Biochemist: The target is an EthD domain-containing protein from Pleosporales.

Target sequence: MVYVVFMFIARKPGMSLEAFKDHYENKHVPLVLQVLGDEAPVRHTRHYLQRNPAAAEGDDVPPPLLFFGDASTIDYDCITKVELRDEEHFQAFNVKYASSPLKKELEEDQLAFSDASKFRVLAVGSISVTEP

Starting nanobody: QVQLQESGGGLVEAGGSLRLSCLGSGLISSFYVVGWFRQAPGKEREFVASISILSGSTNYADSVKGRFTISRDNAKNTVYLQMSSLKPEDTAVYYCAGFYANFSAVWGQGTQVTVSS

Folding the sequences together gives this model.
Amino acid sequence: MVYVVFMFIARKPGMSLEAFKDHYENKHVPLVLQVLGDEAPVRHTRHYLQRNPAAAEGDDVPPPLLFFGDASTIDYDCITKVELRDEEHFQAFNVKYASSPLKKELEEDQLAFSDASKFRVLAVGSISVTEP
Amino acid sequence: QVQLQESGGGLVEAGGSLRLSCLGSGLISSFYVVGWFRQAPGKEREFVASISILSGSTNYADSVKGRFTISRDNAKNTVYLQMSSLKPEDTAVYYCAGFYANFSAVWGQGTQVTVSS
Repeated sequence: MVYVVFMFIARKPGMSLEAFKDHYENKHVPLVLQVLGDEAPVRHTRHYLQRNPAAAEGDDVPPPLLFFGDASTIDYDCITKVELRDEEHFQAFNVKYASSPLKKELEEDQLAFSDASKFRVLAVGSISVTEP
Repeated sequence: QVQLQESGGGLVEAGGSLRLSCLGSGLISSFYVVGWFRQAPGKEREFVASISILSGSTNYADSVKGRFTISRDNAKNTVYLQMSSLKPEDTAVYYCAGFYANFSAVWGQGTQVTVSS
């Protein structure tokens, strides 16, 4: 039924977590929805990583709270889940976004709050659910 | 970054047919979607058709459904737009575009299609 894409977003270097979240929620997401119009996703969910202040080094922003694994692999601050009706909807989403007359405004706004060098987009191949 | 080159444009009578080709300088399989757009004088560029490189699924603008067919030939690294039942309203510069999964696009330089009545 649903086609799922995950986006991994790192804050702009030097930006506070609060400013990052404020910009993404109040500026970038509305702009993206304006551009996409009828091709907007069924749902767009931002998951901001919980922080570990006990692991902060000096005056740095605290790292994500990582319960297990290699911290060097976690170079993002938000995981965005994008839900589409099907893959054809995501194709239309992609075309609408990339061919928009507002493409330059979208790119500039993304750079205002995020580190584009760490941006990743992954599609989910299959979804399995266990309900205990 | 793959570069795209359109060919096959020209002058054709109304009701006629024409096939446009879009050739990549590198593998077109690196795109998520390849599409055709057109721009008539004094009008905004509009979507015509697209094909998913992975699945082969296609989309068409309502104005061309049933008359145009987009296809891909992997062996020739080429995407085609077969146009039939052409109308004077189809007169435009036709652009091929490749869309990467990261929401970036590559555009060709365009090929002129002129349909005379």

Structural biologist: Every structure and every effect on binding we discuss is predicted by computation, not measured.

Biochemist: Numbering each chain sequentially, what does p.Ser52Ala in the nanobody's CDR2 do?

Structural biologist: It ranks higher than the starting design and becomes the incumbent. Serine only grazes target Glu87 and Gln91, whereas alanine rests against Gln91, and framework Phe47 gains contact with target Val95. Removing the hydroxyl probably lets this surface sit more snugly.

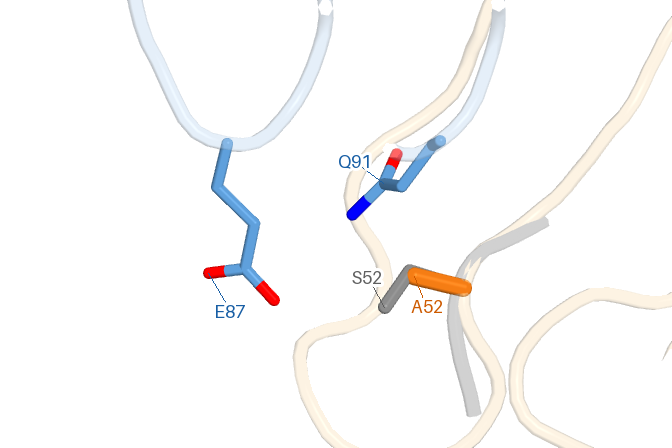
Binder p.Ser52Ala near target Glu87 and Gln91, with the old side chain gray, the new one orange and target residues blue. Here and below, any dashes link polar atoms that lie close in one sampled model; a bond that most other predictions lack is treated as absent in the text.

Biochemist: What about p.Phe103Trp in CDR3?

Structural biologist: Computed binding goes down. Phenylalanine nestles among target Met7, Phe90, Phe93, Asn94, Tyr97 and Val121, a largely hydrophobic pocket. Tryptophan trades Phe90 for Phe119 and adds a backbone hydrogen bond to target Lys103, but binder Tyr100 loses its backbone hydrogen bond to Asn94. The larger ring may displace the loop.

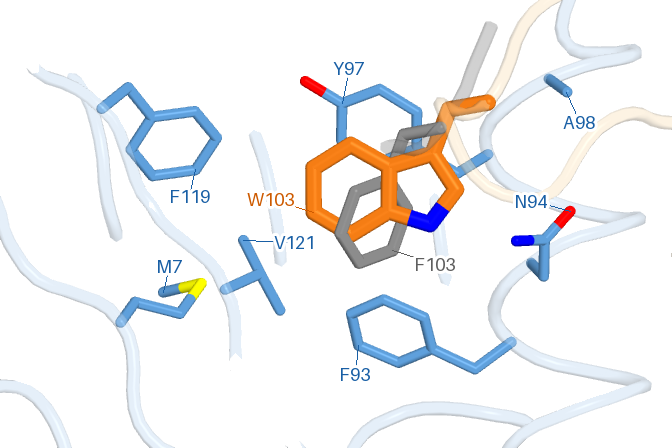
Binder p.Phe103Trp with target Met7, Phe93, Asn94, Tyr97, Phe119 and Val121.

Biochemist: And p.Phe99Leu, in the same loop?

Structural biologist: That is predicted to be strongly deleterious. The ring lies over target Val95, Ala98 and Ser99, while leucine shifts toward Asn94 and leaves Ser99. CDR2 gains hydrogen bonds to target Glu87 and Gln91, but binder Val33 loses Val95, Ser57 loses its packing against Glu88, and the Tyr100 backbone bond goes. I infer that the flat ring helps seat the whole interface.

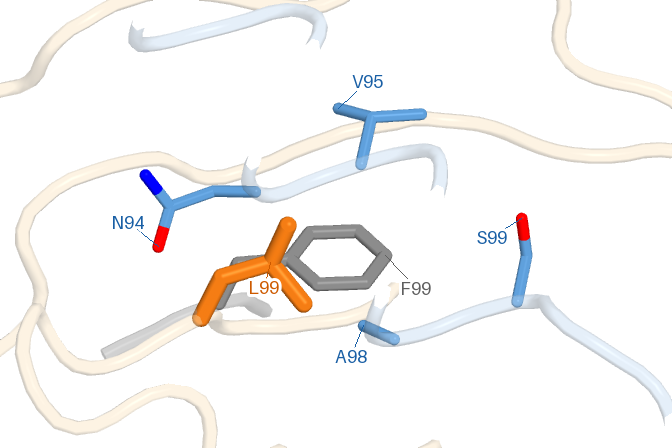
Binder p.Phe99Leu with target Asn94, Val95, Ala98 and Ser99.

Biochemist: How does p.Ala52Leu + p.Phe99Asp + p.Ala101Ser fare?

Structural biologist: It ranks far lower, with no reliable placement on the target. In the incumbent, Ala52 meets target Gln91 and Ala101 skims Asn94. Aspartate in place of Phe99 would put a charge against nonpolar Val95 and Ala98, a plausible cost, but the mutations cannot be separated.

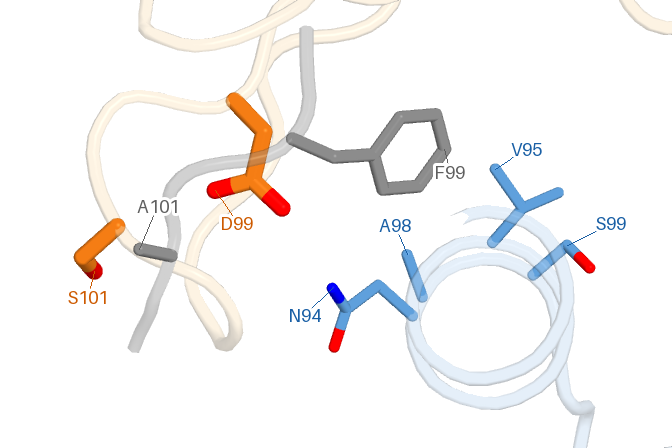
Binder p.Phe99Asp + p.Ala101Ser with target Asn94, Val95, Ala98 and Ser99.

Biochemist: What happens with p.Tyr32Val + p.Tyr100Thr + p.Ser104Thr?

Structural biologist: We expect a much weaker binder, and its orientation is uncertain. In the incumbent, Tyr32 of CDR1 hydrogen-bonds to target Glu87 and lies against Phe90, Gln91 and Asn94. Valine has neither that reach nor a hydroxyl. Tyr100 bonds through its backbone and Ser104 only brushes target Ala98 and Lys103, though either replacement could also disturb CDR3.

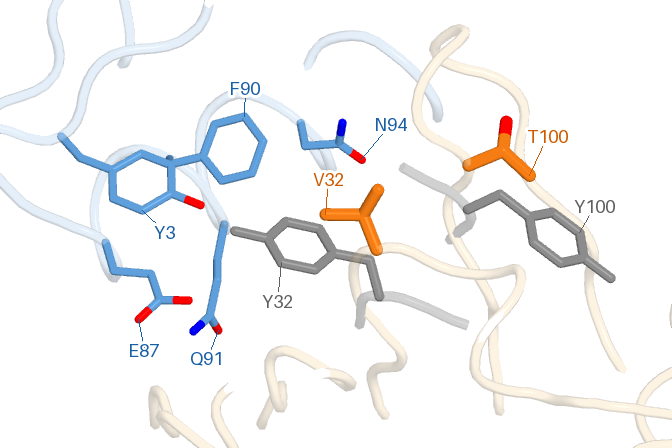
Binder p.Tyr32Val + p.Tyr100Thr with target Glu87, Phe90, Gln91 and Asn94.

Biochemist: What does p.Ser55Ala do in CDR2?

Structural biologist: It is predicted to be neutral, so the incumbent stays. Both side chains make only glancing contact with target Gln91. Binder Ser57 loses a hydrogen bond to target Glu88, apparently at little cost.

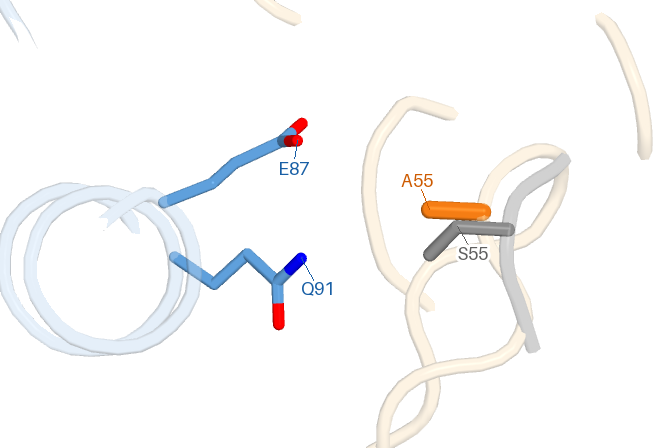
Binder p.Ser55Ala near target Glu87 and Gln91.

Biochemist: And p.Tyr32Gly?

Structural biologist: Computed binding drops sharply, and the complex cannot be modelled with confidence. Glycine removes both the ring that covers target Phe90, Gln91 and Asn94 and the hydroxyl that can bond to Glu87, and it may loosen CDR1. This single mutation shows that the design depends on Tyr32.

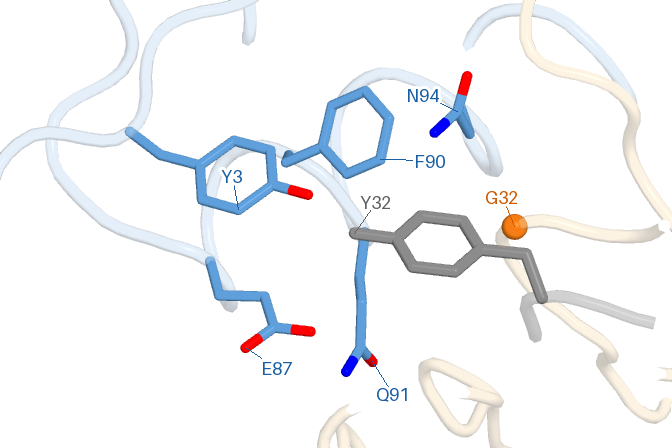
Binder p.Tyr32Gly with target Glu87, Phe90, Gln91 and Asn94.

Biochemist: How about p.Ser55Thr?

Structural biologist: It ranks about level with the incumbent and is not kept. A faint contact with target Gln91 gives way to an equally faint one with Glu87. This position seems peripheral enough to accept various small side chains.

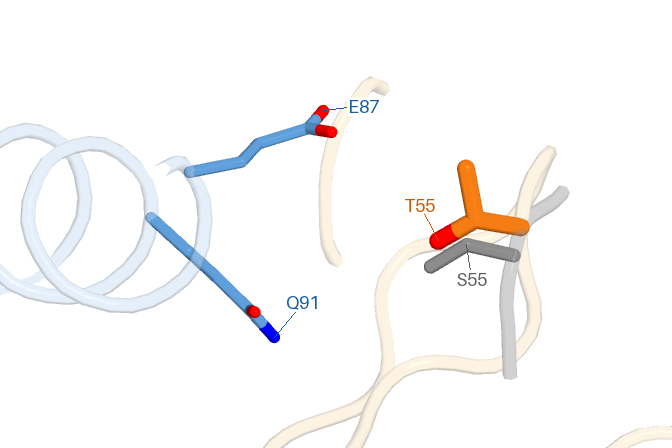
Binder p.Ser55Thr near target Glu87 and Gln91.

Biochemist: Next door, what does p.Leu54Arg do?

Structural biologist: It is expected to be a stronger binder and becomes the incumbent. Neither leucine nor arginine touches the target consistently here, so contacts do not explain the gain. A positive charge might suit the acidic patch of target Glu87 and Glu88, but that is conjecture.

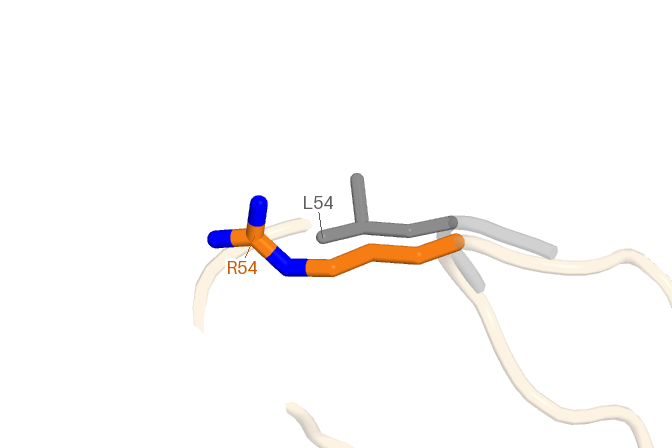
Binder p.Leu54Arg, with no target residue close enough to be drawn.

Biochemist: What comes of p.Ile28Leu + p.Ile53Asn + p.Ser55Gly?

Structural biologist: Computed binding goes up, and all three carry forward in the new incumbent. Position 28 in CDR1 and position 53 in CDR2 make no lasting target contact before or after, and glycine gives up serine's light touch on target Gln91. In this design, binder Arg54 forms a salt bridge with target Glu87. A reshaped CDR2 may help it reach, but no single mutation can take the credit.

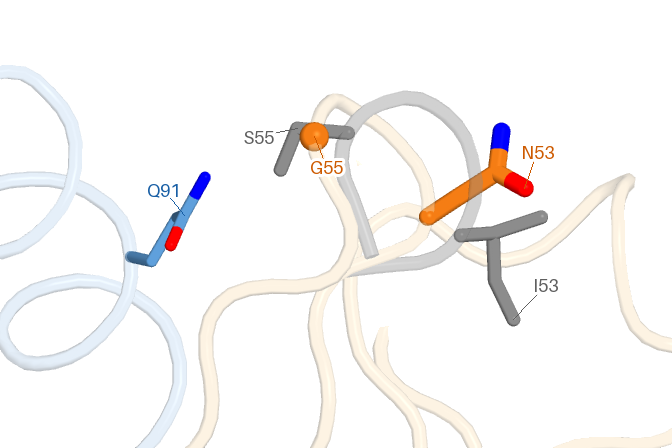
Binder p.Ser55Gly + p.Ile53Asn near target Gln91.

Biochemist: And p.Arg54Leu + p.Asn59Arg + p.Phe103Ser?

Structural biologist: This mutant ranks far below the incumbent. Leu54 gives up the salt bridge to target Glu87. Ser103 hydrogen-bonds to target Asn94 and touches Tyr97 but vacates most of the pocket, and the Tyr100 backbone bond disappears. Binder Arg59, where asparagine made no regular contact, pairs with target Glu39 and touches Ala92, while binder Ser57 bonds to Gln91. These polar gains apparently cannot offset the combined losses.

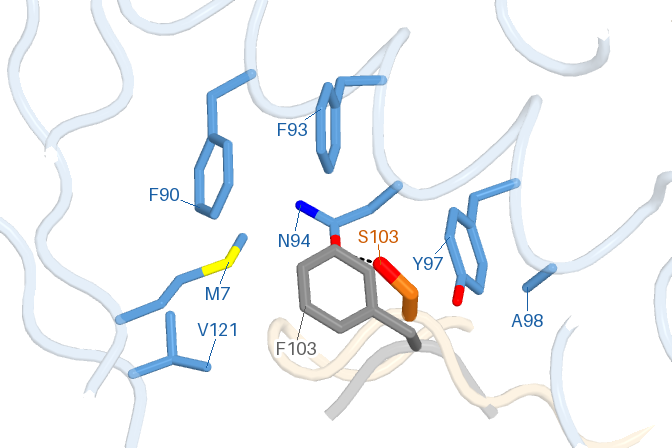
Binder p.Phe103Ser with target Met7, Phe90, Phe93, Asn94, Tyr97 and Val121.

Biochemist: What about p.Ser57Arg in CDR2?

Structural biologist: It is predicted to be deleterious. Serine sits against target Glu88 and hydrogen-bonds to it. Arginine keeps the contact and makes a salt bridge instead, and binder Phe103 adds target Phe119, so the contacts offer no clear reason for the decline. Immobilizing and desolvating a long charged side chain may cost more than the bridge returns.

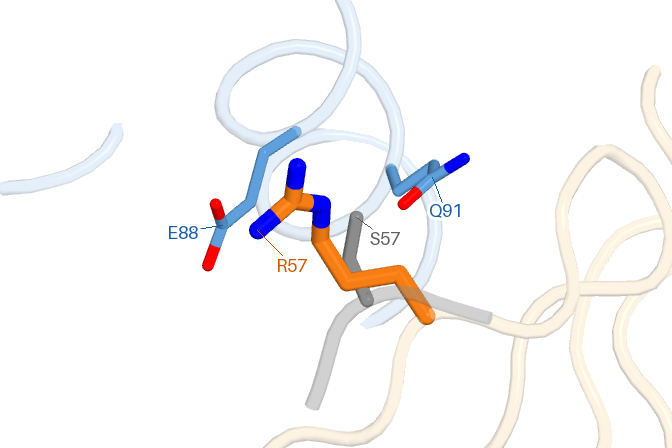
Binder p.Ser57Arg with target Glu88 and Gln91.

Biochemist: How does p.Val33Thr + p.Tyr100Phe + p.Ala105Ile do?

Structural biologist: It is expected to be a far weaker binder, with no dependable docking arrangement. Val33 in CDR1 normally rests against target Gln91 and Val95, where threonine would introduce a hydroxyl. Phenylalanine could in principle keep Tyr100's backbone bond, and isoleucine adds bulk where Ala105 just skims target Ala98. Which change matters most is unresolved.

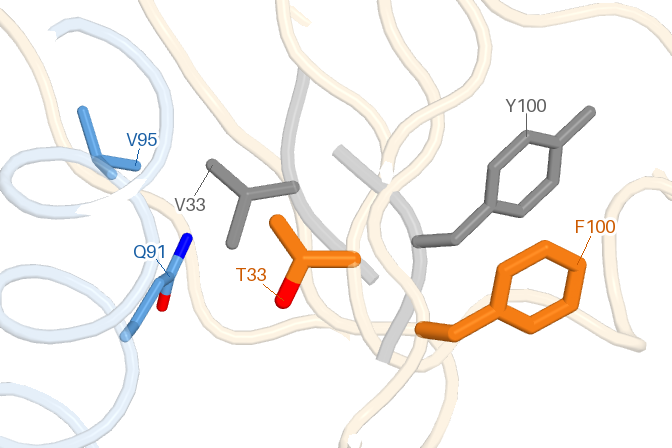
Binder p.Val33Thr + p.Tyr100Phe with target Gln91 and Val95.

Biochemist: And p.Ser57Gly + p.Ser104Thr + p.Ala105Leu?

Structural biologist: Computed binding falls steeply. Gly57 loses the hydrogen bond to target Glu88, and Thr104 only grazes target Lys103. Leu105 makes fuller contact than alanine, against target Ala98 and Ser99, but framework Trp107 loses Ser99. The bonds from binder Tyr32 to Glu87 and Tyr100 to Asn94 also vanish, suggesting that the mutations together shift the nanobody.

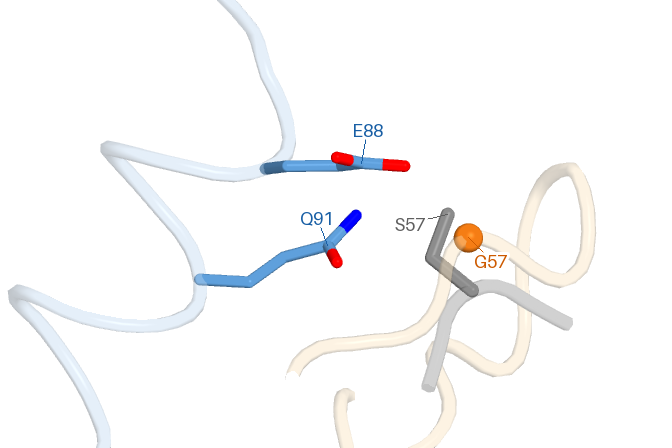
Binder p.Ser57Gly with target Glu88 and Gln91.

Biochemist: What does p.Tyr100Ser + p.Phe103Arg + p.Ala105Pro do?

Structural biologist: The combination is predicted to be severely deleterious, and no convincing complex emerges. Arginine would bring a charge into the hydrophobic pocket that Phe103 fills. Proline near target Ala98 constrains the CDR3 backbone, and serine replaces the residue that bonds to target Asn94. Any of these could contribute.

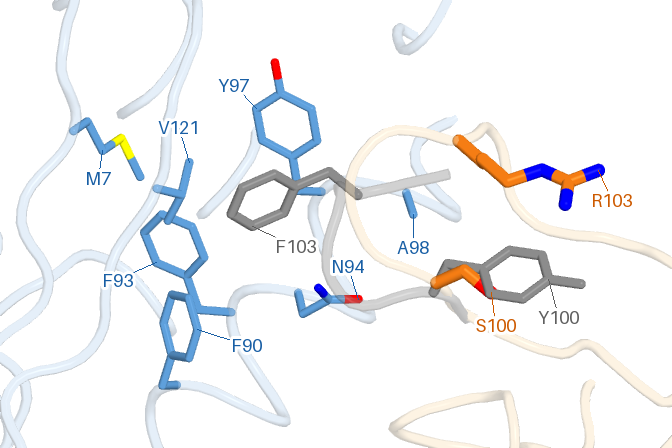
Binder p.Phe103Arg + p.Tyr100Ser laid onto the earlier design's pose, with target Met7, Phe90, Phe93, Asn94, Tyr97 and Val121.

Biochemist: What about p.Phe103Ile alone?

Structural biologist: It ranks much lower. Isoleucine keeps only target Tyr97, losing the rest of the pocket and the backbone hydrogen bond that Phe103 makes to target Lys103 in this incumbent. Hydrophobicity alone seems insufficient, since a short, beta-branched side chain cannot reach as far as the ring.

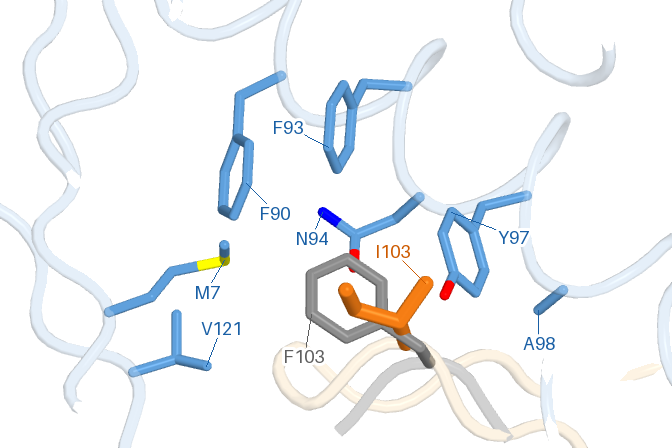
Binder p.Phe103Ile with target Met7, Phe90, Phe93, Asn94, Tyr97 and Val121.

Biochemist: And p.Phe103Leu?

Structural biologist: We expect a weaker binder, though the drop is smaller than with isoleucine. Leucine retains target Phe93, Asn94 and Tyr97 but misses Met7, Phe90 and Val121, and its backbone bonds to Asn94 instead of Lys103. Binder Tyr32 gains packing against Glu87, while framework Phe37 loses Val95 and Tyr100 loses its backbone bond. With tryptophan also ranking lower, the pocket appears to suit phenylalanine's size and shape.

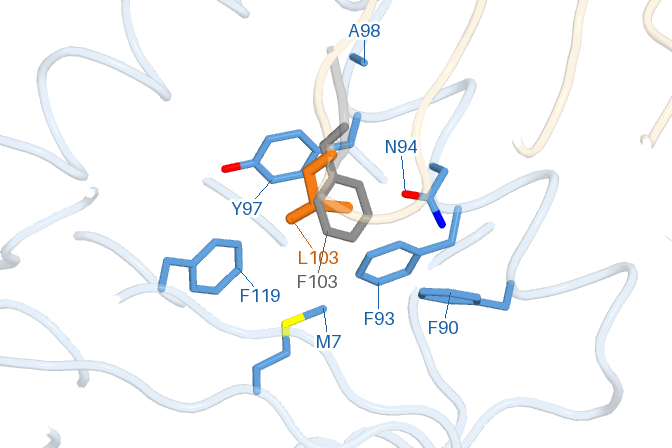
Binder p.Phe103Leu with target Met7, Phe90, Phe93, Asn94 and Tyr97.

Biochemist: How does p.Ala52Ile + p.Arg54Leu + p.Gly55Ser fare?

Structural biologist: Computed binding goes down markedly, and the nanobody's position becomes uncertain. Isoleucine may crowd target Gln91 where alanine fits, leucine cannot form the salt bridge to target Glu87, and serine restricts the backbone at a position that was clear of the target. Their individual effects cannot be told apart.

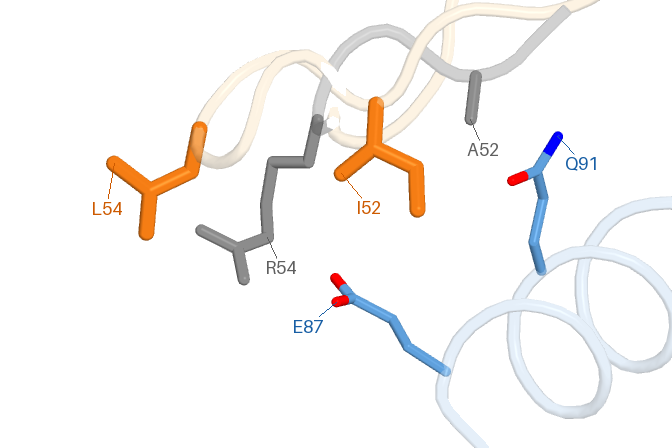
Binder p.Ala52Ile + p.Arg54Leu with target Glu87 and Gln91.

Biochemist: Which design is best overall?

Structural biologist: The incumbent carrying p.Ile28Leu + p.Ser52Ala + p.Ile53Asn + p.Leu54Arg + p.Ser55Gly. It ranks far higher than the starting nanobody, and its interface is predicted with confidence.

Final sequence: QVQLQESGGGLVEAGGSLRLSCLGSGLLSSFYVVGWFRQAPGKEREFVASIANRGGSTNYADSVKGRFTISRDNAKNTVYLQMSSLKPEDTAVYYCAGFYANFSAVWGQGTQVTVSS

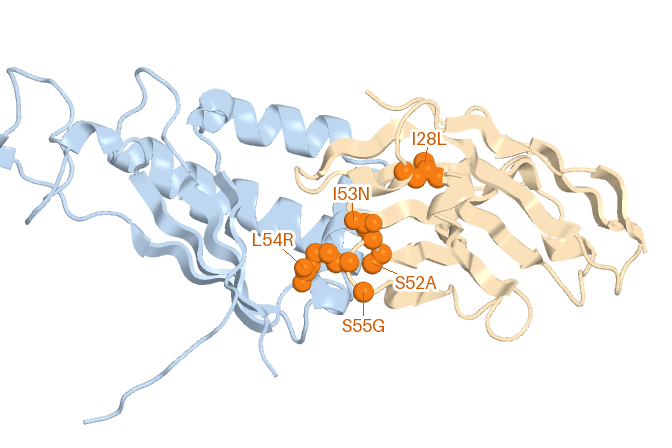
The final complex, with the target pale blue, the binder pale orange and side chains that differ from the start as orange spheres.

Biochemist: So what does this target want from a binder?

Structural biologist: The predictions favor aromatic side chains along the target's helical surface from Glu87 to Lys103. Binder Phe103 fills the pocket that extends to strand residues Met7 and Val121, Phe99 covers Val95, Ala98 and Ser99, and Tyr32 lies over Phe90, Gln91 and Asn94 while bonding to Glu87. Binder Val33 and framework Phe37, Phe47 and Trp107 extend the nonpolar cover around target Val95 and Ser99, and the Tyr100 backbone bonds to Asn94.

In CDR2, they favor a small Ala52 against target Gln91, Arg54 within reach of Glu87, and Ser57 beside Glu88, while position 55 accepts several small residues. They argue against shrinking the aromatics at binder positions 32, 99 and 103, enlarging Phe103, or assuming that another salt bridge will help. Charges at 99 or 103 and bulk at 52 or 105 also look unfavorable, although that evidence comes only from combined mutations.